The site on this helix-turn-helix domain-containing protein from Bacteroidota poses a mixed chemical problem. Oily side chains lie among charged ones, and its helices give way to loops with polar backbone groups. A binder has to cover the oily parts without leaving the polar ones short of partners.

Target: MSNKPIKINKLRQIIRLYCQGIGTKAINGMVGTSRTTIKKYLRIWHELGISHEAFNAKSDCELSVLFNTPAAKTVNSPRMQELEVLLPDY

Starting antibody Fv: VH: EVQLVESGGGLVQPDGSLRLSCAVSGYSIDGRFHLNWIRQTPGKGLEWVASVVLDILKDYNPSVKGRITISRDGSKNTFYLQMNSLRAEDTAVYYCAKDQDGPGTRALGVWGQGTLVTVSS VL: DIQLTQSPSSLSASVGDRVTITCRASKSLFDYLDDVLNWYQQKPGRAPKLLIYAASNLQSGVPSRFSGSGSGTDFTLTISSLQPEDFATYYCQQHYDGLITFGQGTKVEIK

Predicted starting complex, target first:
Amino acid sequence: MSNKPIKINKLRQIIRLYCQGIGTKAINGMVGTSRTTIKKYLRIWHELGISHEAFNAKSDCELSVLFNTPAAKTVNSPRMQELEVLLPDY
Amino acid sequence: EVQLVESGGGLVQPDGSLRLSCAVSGYSIDGRFHLNWIRQTPGKGLEWVASVVLDILKDYNPSVKGRITISRDGSKNTFYLQMNSLRAEDTAVYYCAKDQDGPGTRALGVWGQGTLVTVSS
Amino acid sequence: DIQLTQSPSSLSASVGDRVTITCRASKSLFDYLDDVLNWYQQKPGRAPKLLIYAASNLQSGVPSRFSGSGSGTDFTLTISSLQPEDFATYYCQQHYDGLITFGQGTKVEIK
Repeated sequence: MSNKPIKINKLRQIIRLYCQGIGTKAINGMVGTSRTTIKKYLRIWHELGISHEAFNAKSDCELSVLFNTPAAKTVNSPRMQELEVLLPDY
Repeated sequence: EVQLVESGGGLVQPDGSLRLSCAVSGYSIDGRFHLNWIRQTPGKGLEWVASVVLDILKDYNPSVKGRITISRDGSKNTFYLQMNSLRAEDTAVYYCAKDQDGPGTRALGVWGQGTLVTVSS
Repeated sequence: DIQLTQSPSSLSASVGDRVTITCRASKSLFDYLDDVLNWYQQKPGRAPKLLIYAASNLQSGVPSRFSGSGSGTDFTLTISSLQPEDFATYYCQQHYDGLITFGQGTKVEIK
């Protein structure tokens, strides 16, 4: 479910498809991961500001730490709300 | 509320070393966020030095790569900037700054007061 | 590496004037979702303060007389009615592939 750590192979699939321009609804159908979970990890990917190339170069262990370590505080900011709208929902 | 306090600046000889500290309060450094070091001189304005996320994603300005490293101590909630082989051009006020919570813009939302490093002959 | 060039380097204006500062990037700053260009104010003896993020978004607590606009390579910070407390230096900032750069700054002096 949405509060379990994502398997890194699924994370790599999600980022690859997203970087090809595929929307979160279609990724859900292709990968079998909920849209809520997909959007969660896409927000983290955007927060990191990491390129797709640099992301692909990271080990599974490094990605697990980067993506599965929670933020110290939960913050509902205007930018976070903006990302919710900007992420493709098709 | 998040606060950042730099310390460890001072006078150092050329080719010397210095370790700066960035003490974080109101936020755990074991969480996922960018911590950044920015320096400022009257002649060059603001210059980014280095960034880190969880000791995993580390980026350095090419001008300082190989001479500067970031580390942290979770028990003290503090980041460190180790500077080696110091040069006159490294003289600056050094700030630590945290990325704004939640945005994907690398906007620097929280800054410390700065600490002065002087490299003199 | 992306270079940011601000214009003008300095300006003098009266209280109430509209002030416009530009930032030109050597490459487009559109990064998948939006233009990633941020603006800061720095008063003498103080750390910079975030004003605008992602080209046009006003940071919480910043007066509405500040606004940002532009896209791609050309960006503008506007102060609609200059106030005495707006005496400061203004910087634009971007990131590219983990590298952060700042413009050289624009000093705003109040007549």

The heavy chain (HC) and light chain (LC) are each numbered sequentially, and residues without a chain label are the target's. Every complex here is modeled, and every binding outcome is a prediction rather than a measurement. Each design is built on, and compared with, the best so far, called the template.

Problem. HC R32, in CDR-H1, lies against I44 and L48, forms a salt bridge with E47, and hydrogen-bonds to the backbone of T69 and P70. LC A54 has no steady contact. What happens to binding with R to N at HC position 32 and A to L at LC position 54?

Solution. Binding probably deteriorates sharply, and no reliable bound arrangement emerges. Asparagine lacks arginine's reach and charge, a likely cause, though the LC mutation may contribute.

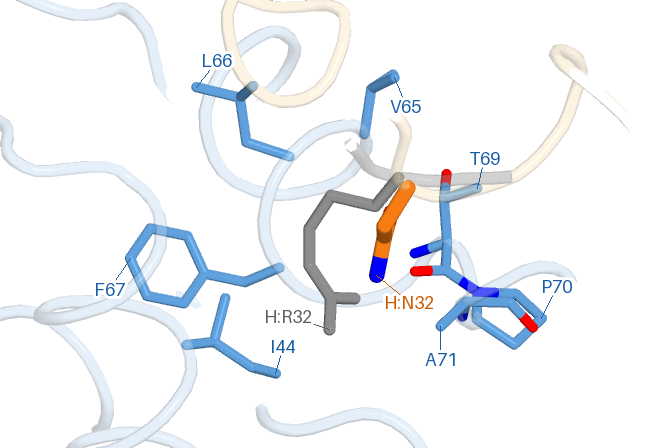
R to N at HC position 32, overlaid on the template's pose near I44, T69 and P70, with the old side chain gray, the new orange and target residues blue. The close-ups each come from a single predicted structure, whose polar contacts are dashed; some don't hold up in repeat predictions, and the text doesn't count them.

Problem. HC L57, in CDR-H2, rests on L48 and I50. Is a design with L to V at HC position 57 and R to S at the salt-bridging HC position 32 worse at binding than the template?

Solution. Yes, it is predicted to be far worse, with no dependable pose. Both side chains shrink, plausibly costing the salt bridge and some hydrophobic cover.

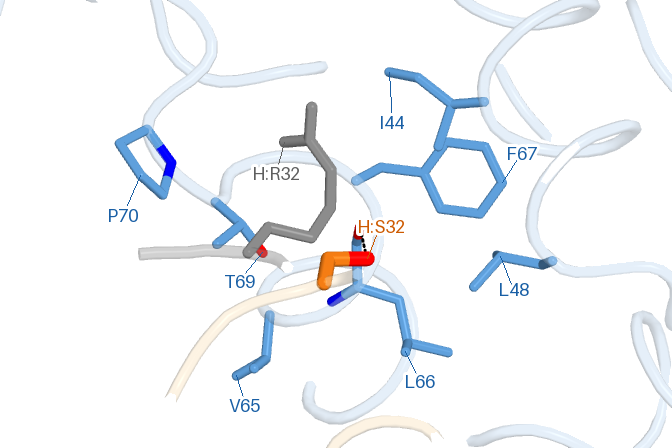
R to S at HC position 32, with I44, L48 and T69.

Problem. In CDR-H2, HC V53 contacts L48 and L66, while HC L54 contacts V65 and T69. Would V to T at HC position 53 and L to P at HC position 54 hurt how this binder sticks?

Solution. Yes, they are predicted to hurt badly, leaving the placement uncertain. Threonine brings a hydroxyl to an oily patch and proline constrains the loop; either could be responsible.

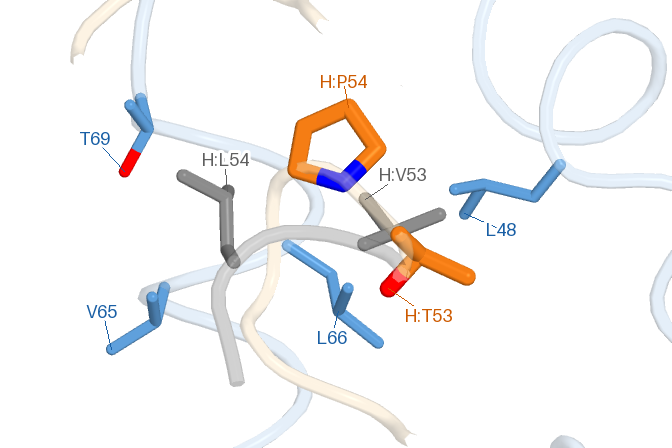
V to T at HC position 53 and L to P at HC position 54, overlaid on the template's pose by L48, V65, L66 and T69.

Problem. HC P103, in CDR-H3, has no steady contact. What happens with P to Q at HC position 103 plus L to Y at HC position 54, beside V65 and T69?

Solution. Binding probably falls steeply, and no convincing complex forms. Tyrosine may fit poorly in leucine's space, or losing proline may loosen CDR-H3.

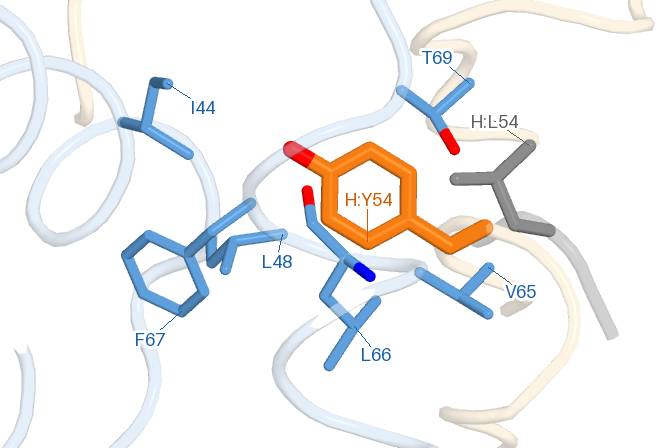
L to Y at HC position 54, overlaid on the template's pose near V65, L66 and T69.

Problem. Is a design worse with R to K at HC position 32, the partner of E47, and L to V at HC position 57, over L48 and I50?

Solution. Yes, far worse by prediction, and its pose is unresolved. Lysine keeps the charge but lacks arginine's flat, branched set of hydrogen-bond donors. That may matter, although the shorter valine could also explain the loss.

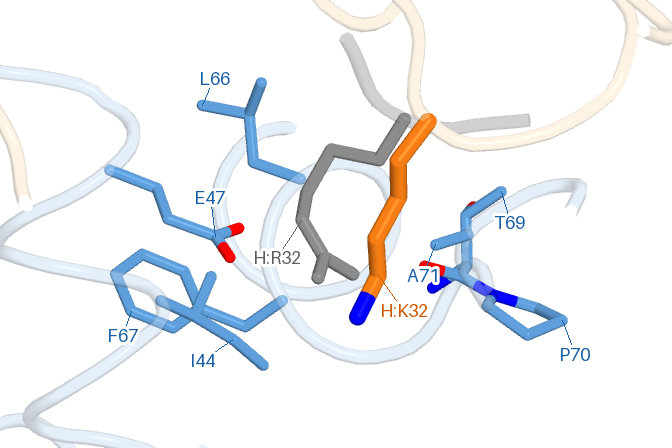
R to K at HC position 32, overlaid on the template's pose near E47, T69 and P70.

Problem. HC R106, in CDR-H3, only grazes E47 and L48. Would R to K at HC position 106 hurt, together with R to F at HC position 32, between I44 and the T69 loop?

Solution. Yes, a large loss is expected, with no trustworthy docking. Phenylalanine can neither pair with E47 nor donate side-chain hydrogen bonds, making it the likelier culprit.

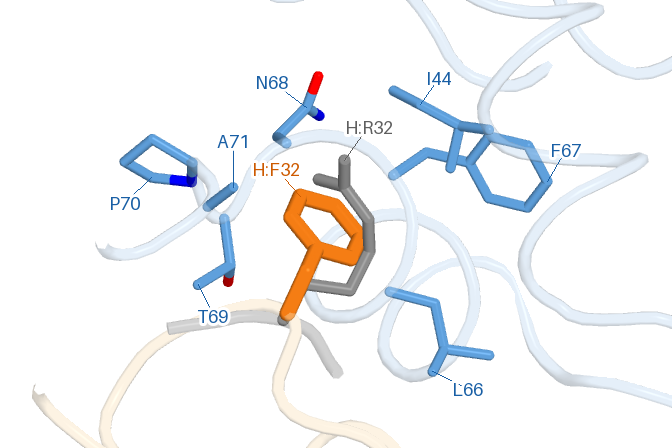
R to F at HC position 32, overlaid on the template's pose near I44, T69 and P70.

Problem. HC Y27, in CDR-H1, leans on the loop residues A72 and K73. What happens with Y to L at HC position 27?

Solution. Binding probably improves, and this design becomes the template. Leucine keeps both contacts. HC R32 gains a backbone-to-backbone hydrogen bond with A72, HC L54 reaches L66, and LC Y32 reaches H46. A more compact hydrophobic side chain may let the two loops settle together.

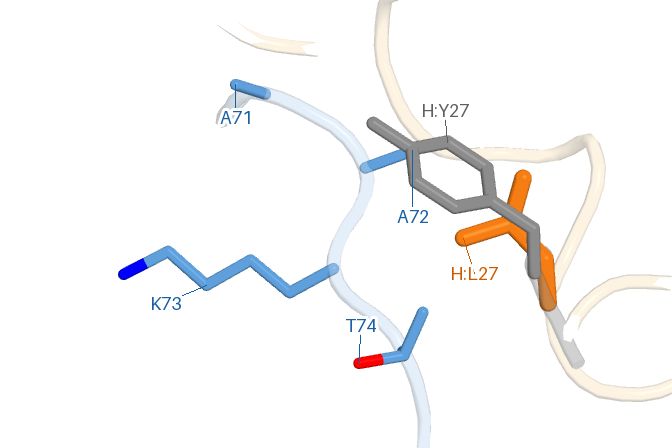
Y to L at HC position 27, beside A72 and K73.

Problem. LC D31 and LC D34, in CDR-L1, make no steady contacts. Is a design with D to H at LC position 31 and D to F at LC position 34 worse than the template?

Solution. No, it is predicted to be better, and both mutations carry forward into the new template. LC H31 still has no steady partner, and LC F34 only brushes L83, so contacts explain little. Removing two negative charges near a hydrophobic helix may help, but neither mutation can be credited alone.

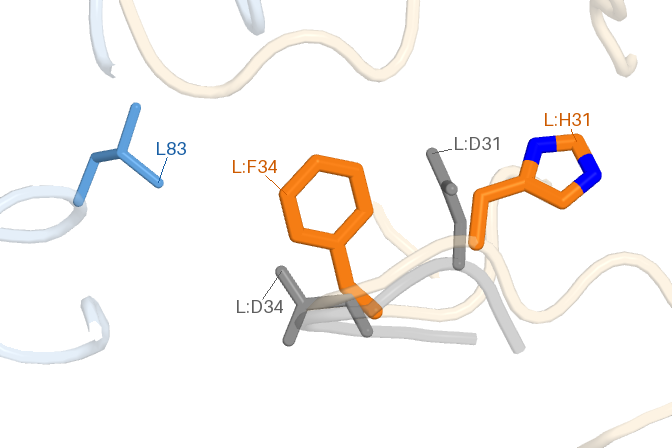
D to H at LC position 31 and D to F at LC position 34, with L83.

Problem. HC L27 contacts A72 and K73, and LC D97, in CDR-L3, hydrogen-bonds to the side chain and backbone of S51. Would L to G at HC position 27 and D to Y at LC position 97 hurt?

Solution. Yes, they are predicted to hurt. Glycine scarcely reaches K73. Tyrosine lies against I50 and S51 without the hydrogen bonds, and HC H34 loses its bond to the L48 backbone. The losses at several points probably add up.

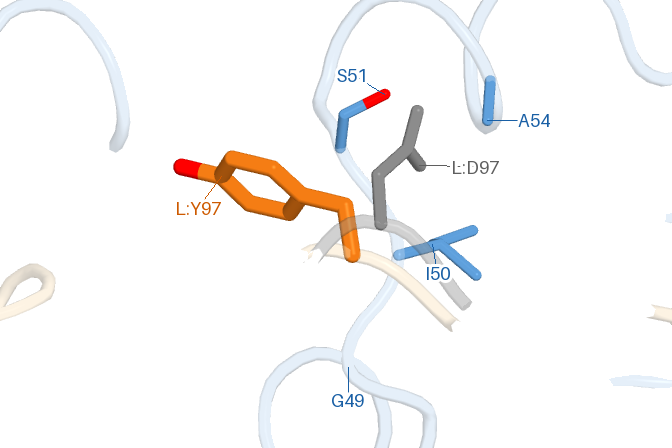
D to Y at LC position 97, near I50 and S51.

Problem. HC S28 lightly touches A72, and HC V53 sits on L48 and L66. What happens with S to V at HC position 28 and V to I at HC position 53?

Solution. Binding probably deteriorates greatly. HC V28 skims A72, K73 and V75, while HC I53 keeps L48 but loses L66. The hydrogen bond from HC H34 to L48 also disappears, suggesting that the extra carbon may disturb a snug fit.

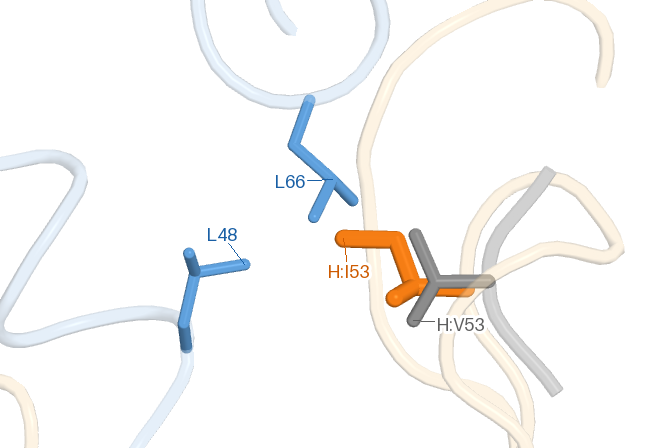
V to I at HC position 53, with L48 and L66.

Problem. HC G102, in CDR-H3, grazes E47 and M80. Is a design worse with G to W at HC position 102 and L to W at HC position 27, against A72 and K73?

Solution. Yes, it is predicted to be worse. HC W102 meets R79 and E82, and HC R32 and HC P103 pick up L48 and E47 respectively. However, HC W27 loses K73, HC R32 loses its bond to A72, and CDR-H2 loosens on L48 and V65. The large rings may shift the binder off its seat.

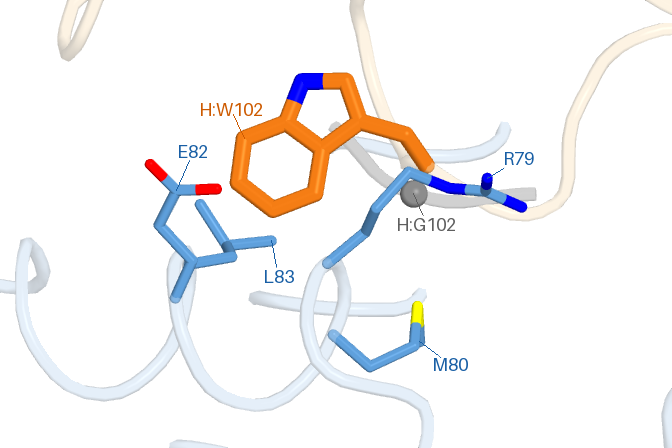
G to W at HC position 102, near R79, M80 and E82.

Problem. Would L to P at HC position 54, against V65 and T69, hurt alongside D to I at LC position 97, the partner of S51?

Solution. Yes, severely, according to the prediction, which finds no credible pose. Proline may distort CDR-H2, and isoleucine's side chain cannot hydrogen-bond to S51.

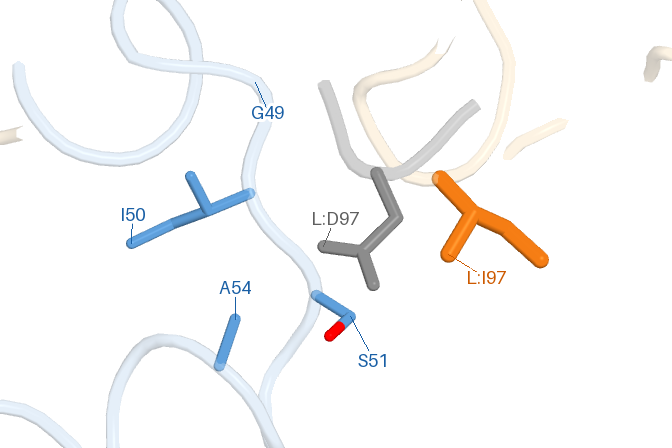
D to I at LC position 97, overlaid on the template's pose near I50 and S51.

Problem. LC L33, in CDR-L1, contacts H46, L86 and L87. What happens with L to I at LC position 33?

Solution. Binding probably stays level, so the template stands. Isoleucine keeps H46 and trades the two leucines for L83, while HC V53 slips off L48. One hydrophobic contact seems able to replace another here.

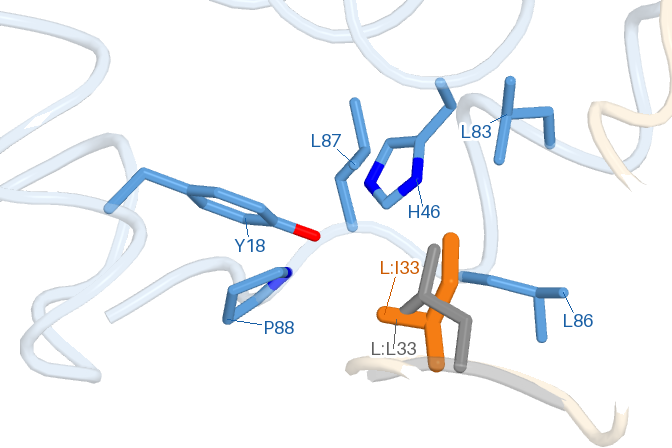
L to I at LC position 33, among H46, L83, L86 and L87.

Problem. HC G26, in CDR-H1, just brushes K73. Is a design with G to R at HC position 26 worse than the template?

Solution. No, they are predicted to be comparable. The arginine finds no steady partner and probably faces solvent. New contacts from HC P103 to R79 and LC F34 to L83 bring no evident gain.

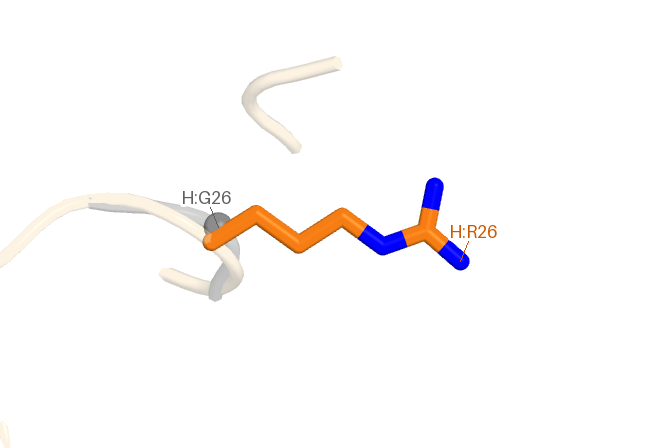
G to R at HC position 26, with no target residue close enough to show.

Problem. HC G104, in CDR-H3, skims H46 and E47. Would G to S at HC position 104 hurt, with D to N at LC position 97, which bonds to S51?

Solution. No, there is likely no real effect. HC S104 rests on E47 and forms a backbone-to-backbone hydrogen bond with H46, while LC N97 touches S51 without bonding. HC R32 gains L48 as HC V53 loses it, and HC P103 reaches R79. Gains and losses may cancel.

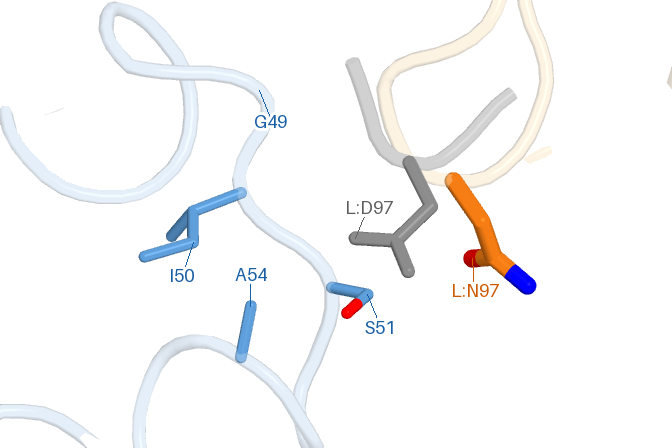
D to N at LC position 97, near I50 and S51.

Problem. What happens with S to L at HC position 28, which grazes A72, and L to F at LC position 33, which meets H46, L86 and L87?

Solution. Binding probably holds steady. HC L28 only brushes A72 and K73, and LC F33 exchanges its former partners for Y18. This edge of the site appears to accommodate different hydrophobic shapes.

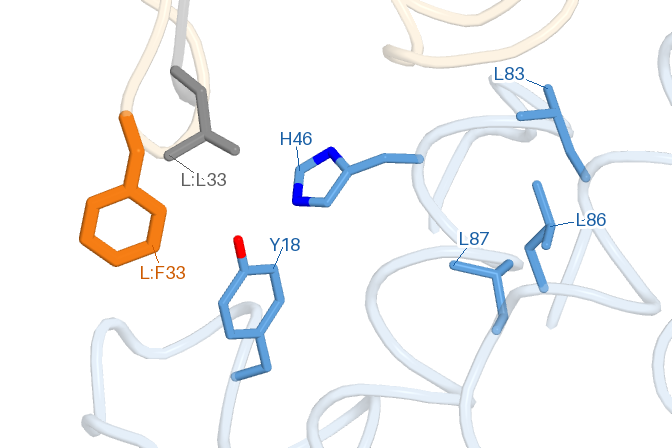
L to F at LC position 33, with Y18, H46, L86 and L87.

Problem. In this template, HC R32 pairs with E47, contacts I44 and A71, bonds to the T69, P70 and A72 backbone, and sits near the like-charged R43. Is a design worse with R to E at HC position 32 and G to S at HC position 104, beside H46 and E47?

Solution. Yes, the prediction is far worse, with no settled pose. The serine was tolerated in another pairing, which points to glutamate. Repulsion from E47 and lost hydrogen-bond donors probably outweigh any attraction to R43.

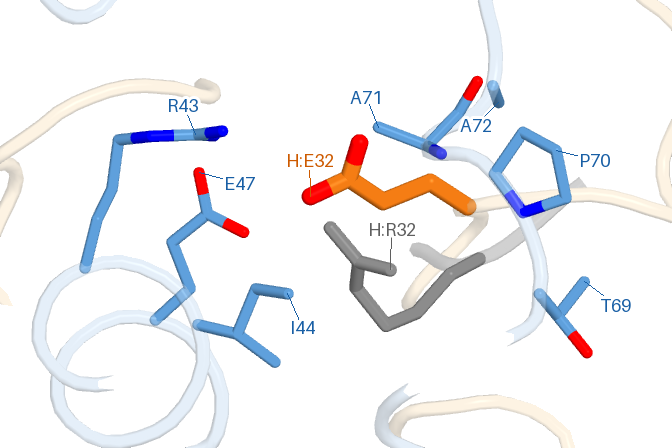
R to E at HC position 32, overlaid on the template's pose near R43, E47 and T69.

Problem. HC G31 lightly touches P70 and A72. Would G to Q at HC position 31 hurt, with L to V at LC position 33, against H46, L86 and L87?

Solution. No, little change is expected. HC Q31 rests on A72, LC V33 meets L83 and L86, and HC R32 bonds to the L66 backbone. These gains may offset contacts lost by HC L27, HC V53 and HC L54.

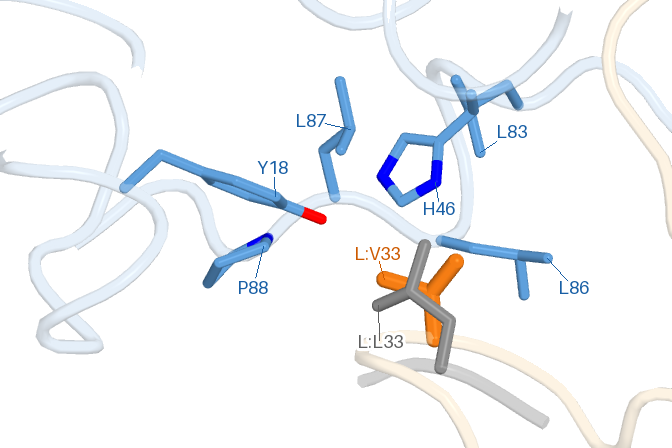
L to V at LC position 33, near L83 and L86.

The best design overall carries Y to L at HC position 27, D to H at LC position 31 and D to F at LC position 34. It is predicted to bind far better than the start, with moderate confidence in the modeled interface.

Final design: VH: EVQLVESGGGLVQPDGSLRLSCAVSGLSIDGRFHLNWIRQTPGKGLEWVASVVLDILKDYNPSVKGRITISRDGSKNTFYLQMNSLRAEDTAVYYCAKDQDGPGTRALGVWGQGTLVTVSS VL: DIQLTQSPSSLSASVGDRVTITCRASKSLFHYLFDVLNWYQQKPGRAPKLLIYAASNLQSGVPSRFSGSGSGTDFTLTISSLQPEDFATYYCQQHYDGLITFGQGTKVEIK

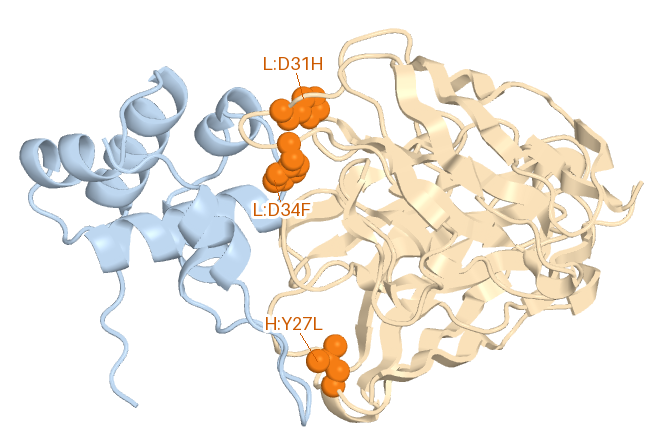
The final complex, with the target pale blue, the binder pale orange and the mutated side chains as orange spheres.

The predictions favor arginine at HC position 32, where it links E47 to the loop from T69 to A72. Every replacement fares far worse, though each comes with a second mutation. They also favor aliphatic CDR-H2 residues, HC V53, L54, I56 and L57, over the patch formed by L48, I50, V65 and L66, with HC H34 bonding to the L48 backbone. At HC position 27, mid-sized leucine suits A72 and K73 best among the residues tried.

On the light chain, LC Y32 covers Y18, C19, W45 and H46, and LC position 33 accepts several hydrophobic side chains. Histidine and phenylalanine together are preferred to aspartates at LC positions 31 and 34. A small polar residue at LC position 97 appears to suit S51. The changes to avoid, on these predictions, are replacing HC R32, altering the size or polarity of the CDR-H2 side chains, putting proline in that loop, and pairing tryptophans at HC positions 27 and 102.